The target was a DUF1292 domain-containing protein from Gemella.

Target sequence: MISEKFKEYIFIDEENDIIKGRMVRYRFPNGYGASVIEGEDSYGLELLVLEFSESDYGDTATEFTDDVMGFIDDEELDEILERISRLGEDGKEDS

Starting minibinder: PNSKPLTVRQMNTLKKAIKILDILKKKGADPKKIQELEELVKSGESPHKALHIFLNELDKFERKN

Co-folded model of the target and the binder:
């Protein structure tokens, strides 16, 4: 659940007794990020896309408000984080 | 046949999300925020999505100290 490629973007990495597992949150400069958990009853490694338009700890990315992504392996994690890091880069807005 | 399509895994995850919501209430989180989170559960959002949101909200609350 830790991406070596994107580990510098982690702003939360904690064990959590309620989920009996680990939670890691990524934040990218483009205003998007990811909430990643792996614990009891999770779909393996689970990811929810976040947006930080309110400039807090992130909210659900309403533009991408599908359900969580599950059963993510290490290669898929890197691919997903890469895609999130590029949101708004090409087809949307830059700063 | 299926009026409530929650699997056992989803039900257990929902219980975890509700436990986080109770912790937020006990710690004195804003009642408006609590109502918002409760409505996510009642609206039929995925329990797994709710769990991520509620964990994030708890973390935001605890770091405001």
């Amino acid at each position: 659940m830790i991406s070596e490629k994107f580990k510098e973007y982690i702003f939360i990495d904690e064990e959590n007794d309620i989920i009996k597992g680990r939670m890691v949150r990524y934040r990218f400069p483009n205003g998007y990020g990811a909430s990643v958990i792996e614990g009891e009853d999770s779909y393996g490694l689970e990811l929810l896309v976040l947006e930080f338009s309110e400039s807090d700890y992130g909210d659900t990315a309403t533009e991408f408000t599908d359900d969580v992504m599950g059963f993510i392996d290490d290669e898929e994690l890197d691919e997903i984080l890469e895609r999130i890091s590029r949101l708004g880069e090409d087809g949307k807005e830059d700063s | 046949p299926n009026s409530k399509p929650l699997t056992v895994r989803q039900m257990n995850t929902l219980k975890k999300a509700i436990k986080i919501l109770d912790i937020l209430k006990k710690k004195g989180a804003d009642p408006k925020k609590i109502q918002e989170l409760e409505e996510l559960v009642k609206s039929g959002e995925s329990p797994h999505k709710a769990l991520h949101i509620f964990l994030n909200e708890l973390d935001k609350f605890e770091r405001k100290n």

Every structure and outcome here was predicted by computer, and none was measured in an experiment.

## Trial 1

We begin with Arg9Ser/Ile20Tyr/Leu51Lys/Leu55Phe, which weakened the modelled interaction. The binder's Phe55 reached more of the target, and its Lys51 traded packing on target Ile19 for a salt bridge with target Glu46. But binder Arg9 had lain against the target's Asp41 and Tyr43, where serine made only a backbone hydrogen bond to Tyr43. The losses may have outweighed the gains, and the starting design remained the template for further substitutions.

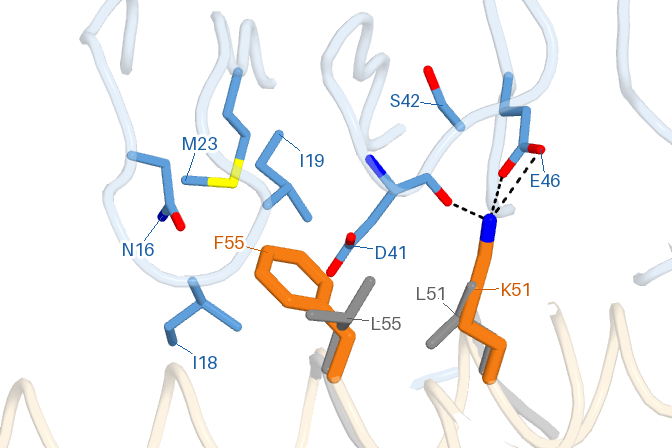
Leu55Phe and Leu51Lys near target Ile19, Met23 and Glu46, with the old binder laid onto the new pose, old side chains gray, new ones orange and target residues blue. Each close-up shows one of several predicted models, with close polar atoms joined by dashes; the text follows the consensus of the predictions, so the two can differ.

## Trial 2

Lys49Gln/Glu57Thr/Asp59Asn/Arg63Gln, which removed four charges from helix 3, was predicted to be neutral. The binder's Asp59 had paired with target Arg25 while sitting near the like charge of target Glu14; asparagine hydrogen-bonded to both. Repulsion from the target's own Asp59 went too, but so did salt bridges from binder positions 60 and 63. These effects perhaps cancelled, and nothing was kept.

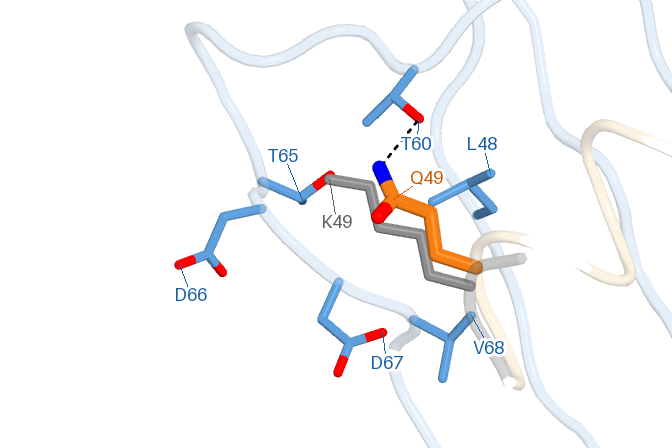
Lys49Gln beside target Leu48 and Thr60.

## Trial 3

Ile20Leu/Ile53Phe/Glu57Asp was expected to hurt badly and was dropped. On helix 3, Ile53 had only grazed the target's Leu48 and Thr60, whereas phenylalanine pressed against both. Next door, binder His52 lost its hydrogen bonds to target Ser35, so the added bulk may have unseated that part of the helix.

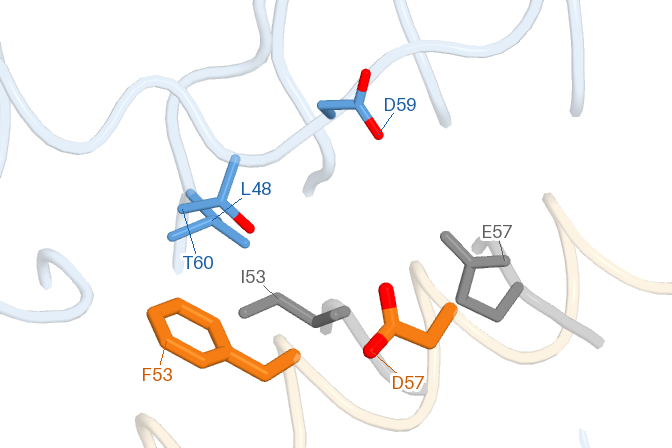
Ile53Phe and Glu57Asp with target Leu48, Asp59 and Thr60.

## Trial 4

For Asn12Arg/Asn56Gly/Lys60Glu, the predicted effect was positive, and this became the template. On helix 1, Arg12 turned a hydrogen bond with target Asp41 into a salt bridge. On helix 3, Gly56 gave up asparagine's hydrogen bonds to the target backbone, and positions 59 and 60 lost their salt bridges. However, binder His52 gained a backbone hydrogen bond to target Arg25. Glycine may have let the helix settle closer, though the three substitutions could not be separated here.

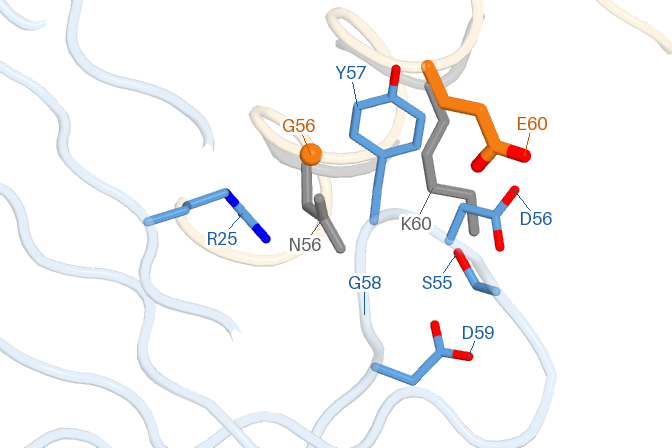
Lys60Glu and Asn56Gly near target Arg25, Tyr57 and Asp59.

## Trial 5

Gln10Glu/Arg12Asn/Gln35Ser left the modelled interaction about the same, so the template stood. Binder position 10 still just brushed target Tyr43, and position 35, on helix 2, stayed out of contact. Restoring Asn12 exchanged the salt bridge to target Asp41 for a hydrogen bond, which suggests that this bridge was not the main source of the previous gain.

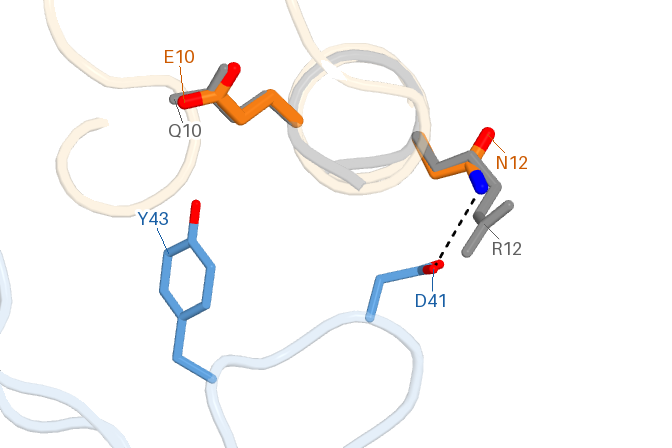
Arg12Asn and Gln10Glu beside target Asp41 and Tyr43.

## Trial 6

Next came Glu57Asp/Asp59Glu/Glu60Asp/Arg63Lys, predicted to be neutral and not retained. All four substitutions preserved charge on helix 3. The binder's Glu59 and Lys63 reached target Tyr57, but Glu59 still faced target Glu14, and binder Asp60 now neared target Asp56. Changing side-chain length apparently did little while acid still faced acid.

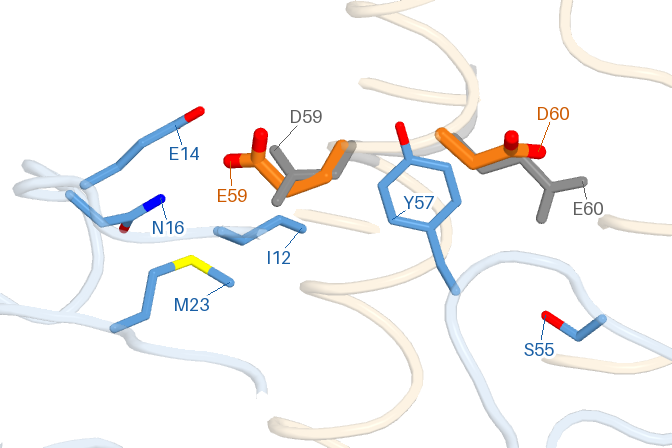
Asp59Glu and Glu60Asp with target Ile12, Glu14 and Tyr57.

## Trial 7

With Arg9Tyr/Gly56Trp/Glu60Met, the modelled interaction got much weaker, and the template was unchanged. The binder's Trp56 spread across the target's Phe11, Arg25, Leu50 and Phe52, yet binder His52 lost its backbone hydrogen bond to Arg25. The large ring may have propped the helix away. On helix 1, Tyr9 also lacked arginine's contacts with target Ser42 and Tyr43.

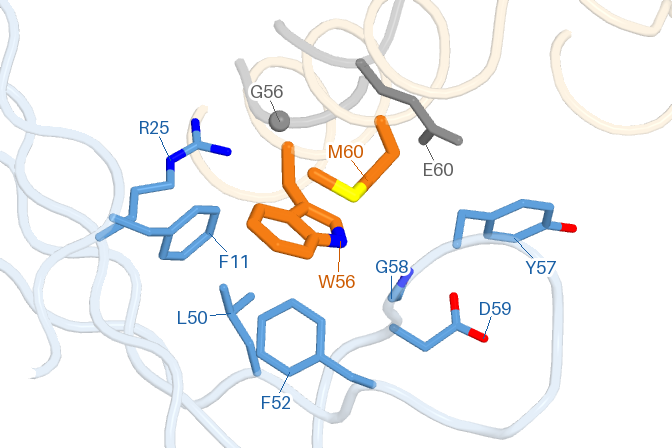
Gly56Trp and Glu60Met among target Phe11, Arg25, Phe52 and Tyr57.

## Trial 8

Ile23Glu/Ser46Val/His48Asn was predicted to be deleterious and was set aside. In the loop before helix 3, Ser46 had hydrogen-bonded to target Asp67, which valine's side chain cannot do. Binder Asn48 kept histidine's hydrogen bond to target Glu46 but lost the one to target Tyr43. Those missing bonds are a plausible cause, as binder position 23 hardly met target Ile18 either way.

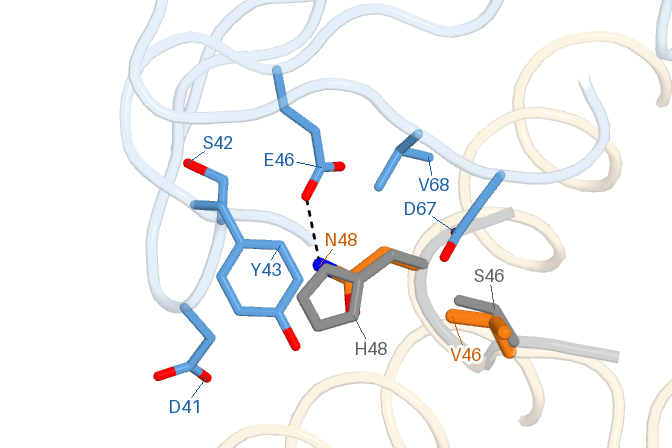
His48Asn and Ser46Val near target Tyr43, Glu46 and Asp67.

## Trial 9

The predicted effect of Gln10Leu/Thr13Ile/Lys16Pro/Glu60Arg was strongly negative. The binder's Lys16 had formed salt bridges with target Glu40 and Asp41, while proline kept only a contact with target Ile18. Proline also tends to disrupt helices, which may be why binder Arg9 slipped off target Asp41 and Tyr43. New packing from binder Ile13 against Asp41 did not appear to compensate, and the template stayed.

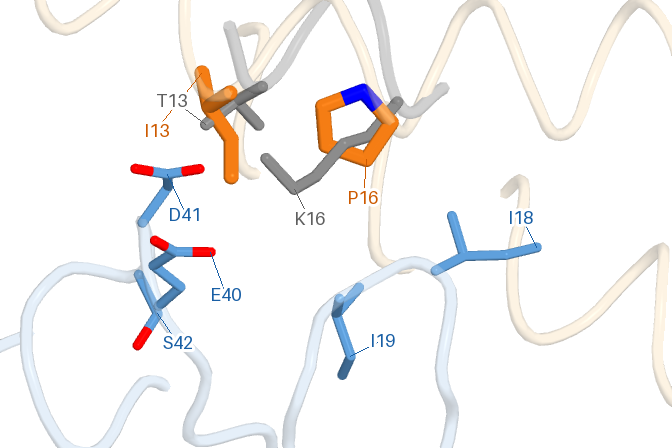
Lys16Pro and Thr13Ile beside target Ile18, Glu40 and Asp41.

## Trial 10

Arg9His/Arg12Asp/Asp59Glu/Glu60Val was expected to hurt and was not carried forward. On helix 1, His9 scarcely reached the target's Asp41 and Tyr43, and Asp12 put a negative charge beside Asp41 where a salt bridge had been. The helix 3 substitutions left their contacts much as before, so the likelier cause was the loss of two arginines facing an acidic loop.

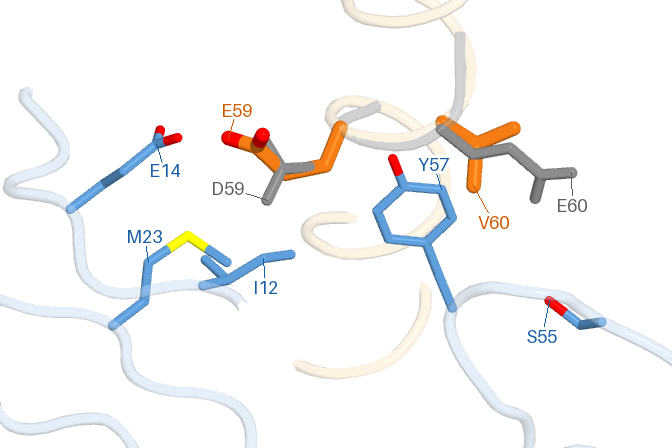
Asp59Glu and Glu60Val with target Ile12, Glu14 and Tyr57.

## Trial 11

Arg9Val/Arg12Lys/His52Arg made the modelled interaction far weaker and was discarded. The binder could no longer be placed reliably, so only the old contacts offer clues. Its His52 had hydrogen-bonded to target Ser35 and Glu46 while nestling against target Val36, Ile37, Leu47 and Leu48. A long arginine may not fit there, although losing binder Arg9 could also have contributed.

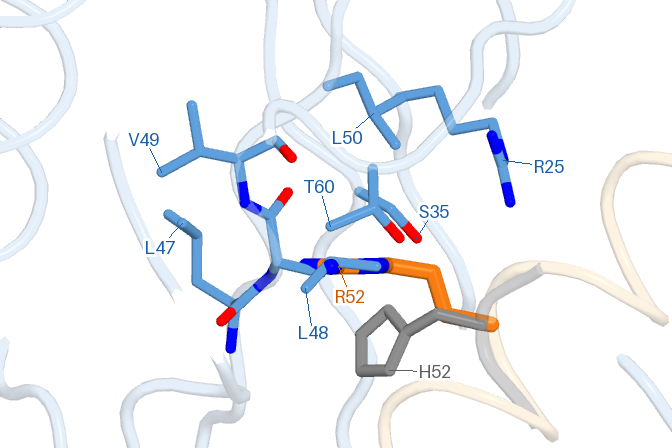
His52Arg near target Arg25, Ser35 and Leu48, with the variant laid onto the earlier design's pose.

## Trial 12

Leu51Glu/Gly56Val/Asp59Tyr was predicted to be highly deleterious, leaving the template in place. Again, no dependable arrangement emerged. In the template, Leu51 had rested on target Ile19, Gly56 had skimmed target Arg25, and Asp59 had lain against target Ile12. A charge at a hydrophobic contact, or extra bulk at the other two sites, could have displaced helix 3.

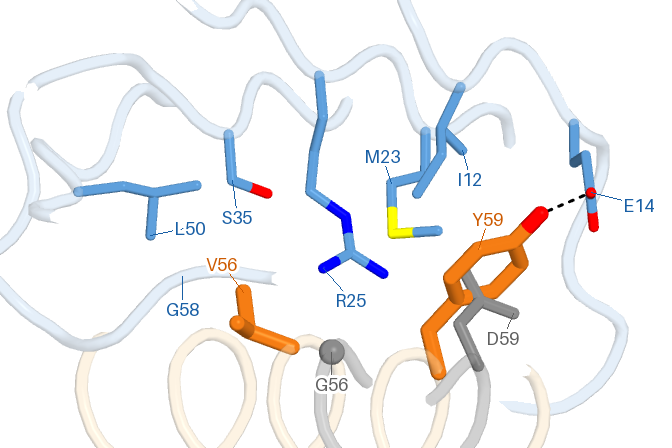
Asp59Tyr and Gly56Val with target Ile12, Glu14 and Arg25.

## Trial 13

Arg12Leu/Leu55Met/Glu57Gln/Asp59Ser was expected to make little difference and was not adopted. The binder's Ser59 replaced repulsion from target Glu14 with a hydrogen bond, and its Met55 added a contact with target Asn16. Against that, binder Leu12 could form no salt bridge with target Asp41, and binder Glu62 came near target Glu14. Gains and losses may have balanced.

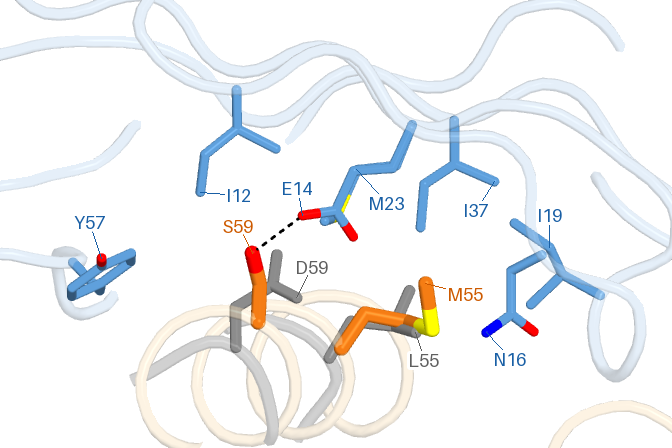
Leu55Met and Asp59Ser near target Glu14, Asn16, Ile19 and Met23.

## Trial 14

With Val41Ile/Asp59Ser/Glu62Lys, the modelled interaction got stronger, and all three entered the template. Binder Ser59 again hydrogen-bonded to target Glu14. Neither binder position 41 nor 62 made a lasting contact, before or after, but Lys62 may have made helix 3 more compatible with the acidic target. Since Ser59 had also appeared in a neutral trial, it cannot take the credit alone.

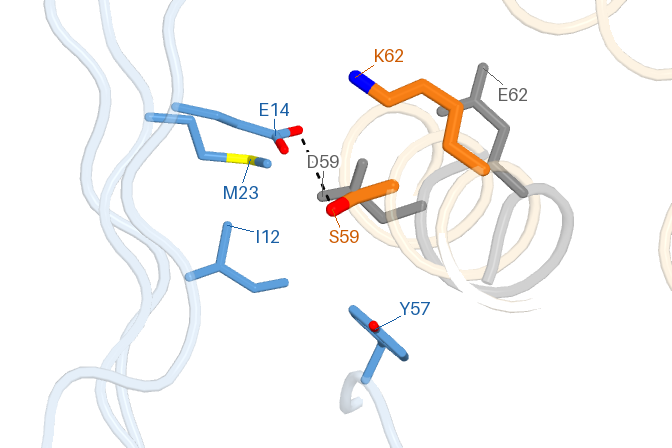
Asp59Ser and Glu62Lys with target Ile12, Glu14 and Tyr57.

## Trial 15

Lys16Arg/Lys19Ile/Ala50Met/Leu51Ala was predicted to be beneficial and became the template. Binder Arg16 kept the salt bridge to target Asp41, lost the one to target Glu40, and hydrogen-bonded to the backbone of target Ile18. The binder's Ile19 took over lysine's contact with Ile18, and its Ile23 joined in. On helix 3, Ala51 gave up packing on target Ile19, and Met50 made no regular contact. A more hydrophobic cover for target Ile18 may explain the gain.

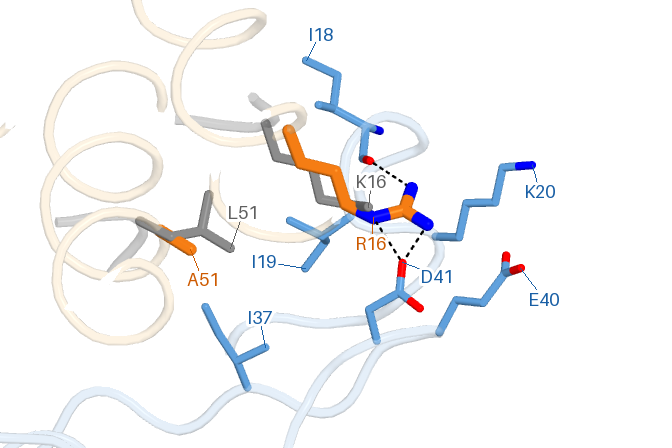
Lys16Arg and Leu51Ala among target Ile18, Ile19, Ile37 and Asp41.

## Trial 16

His52Leu/Ile53Arg/Ser59Tyr was expected to hurt severely and was rejected. The binder's placement became uncertain, leaving no new contacts to read. Leucine's side chain cannot make histidine's hydrogen bonds to target Ser35 and Glu46. Binder Arg53 and Tyr59 also added bulk, near target Leu48 and Glu14 respectively, so any of the three might have been responsible.

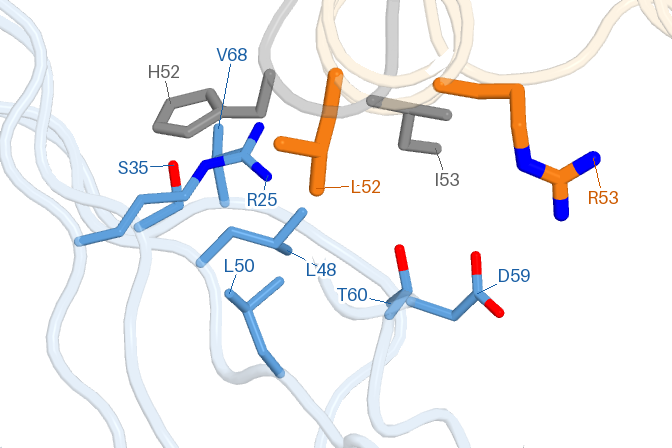
His52Leu and Ile53Arg with target Arg25, Ser35, Leu48 and Thr60.

## The final design

The best design came from trial 15 and carried the substitutions of trials 4, 14 and 15. Its modelled interaction was far stronger than that of the starting design, and its interface was predicted with confidence.

Final sequence: PNSKPLTVRQMRTLKRAIIILDILKKKGADPKKIQELEELIKSGESPHKMAHIFLGELSEFKRKN

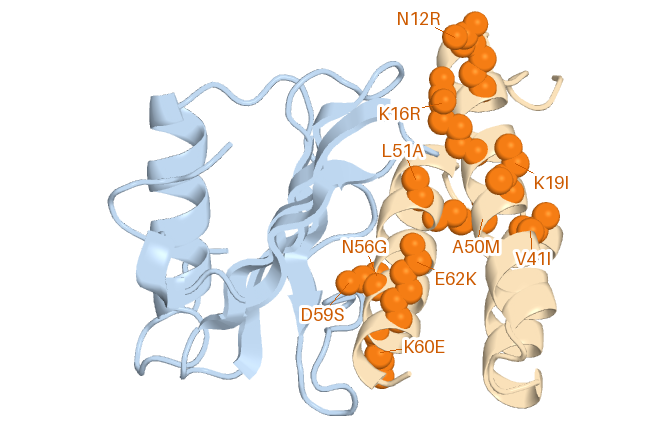
The whole final complex, with the target pale blue, the binder pale orange and the side chains that differ from the start as orange spheres.

So what did this target want from a binder? At the centre, the predictions favored histidine at binder position 52, packed against the target's strands and hydrogen-bonded to its Ser35 and Glu46. Nearby, they favored the binder's Ser46 and His48 as hydrogen-bonding partners for target Asp67, Tyr43 and Glu46.

On helix 1, they favored arginines at 9 and 16 facing the target's acidic loop around Asp41, with arginine or asparagine serving similarly at 12. Isoleucines at binder positions 19, 20 and 23 covered target Ile18. Along helix 3, the preferred combination had alanine at 51, glycine at 56, leucine at 55 against target Met23, and a small, uncharged hydrogen-bond donor at 59 facing target Glu14.

Because substitutions came in groups, the warnings are inferences too. The predictions went against binders that replaced Arg9 or His52, or that carried an acid at 12, proline at 16, a charge at 51, larger side chains at 53, valine or tryptophan at 56, or tyrosine at 59. Above all, they favored preserving the hydrogen bonds of binder His52 over adding bulky contacts around it.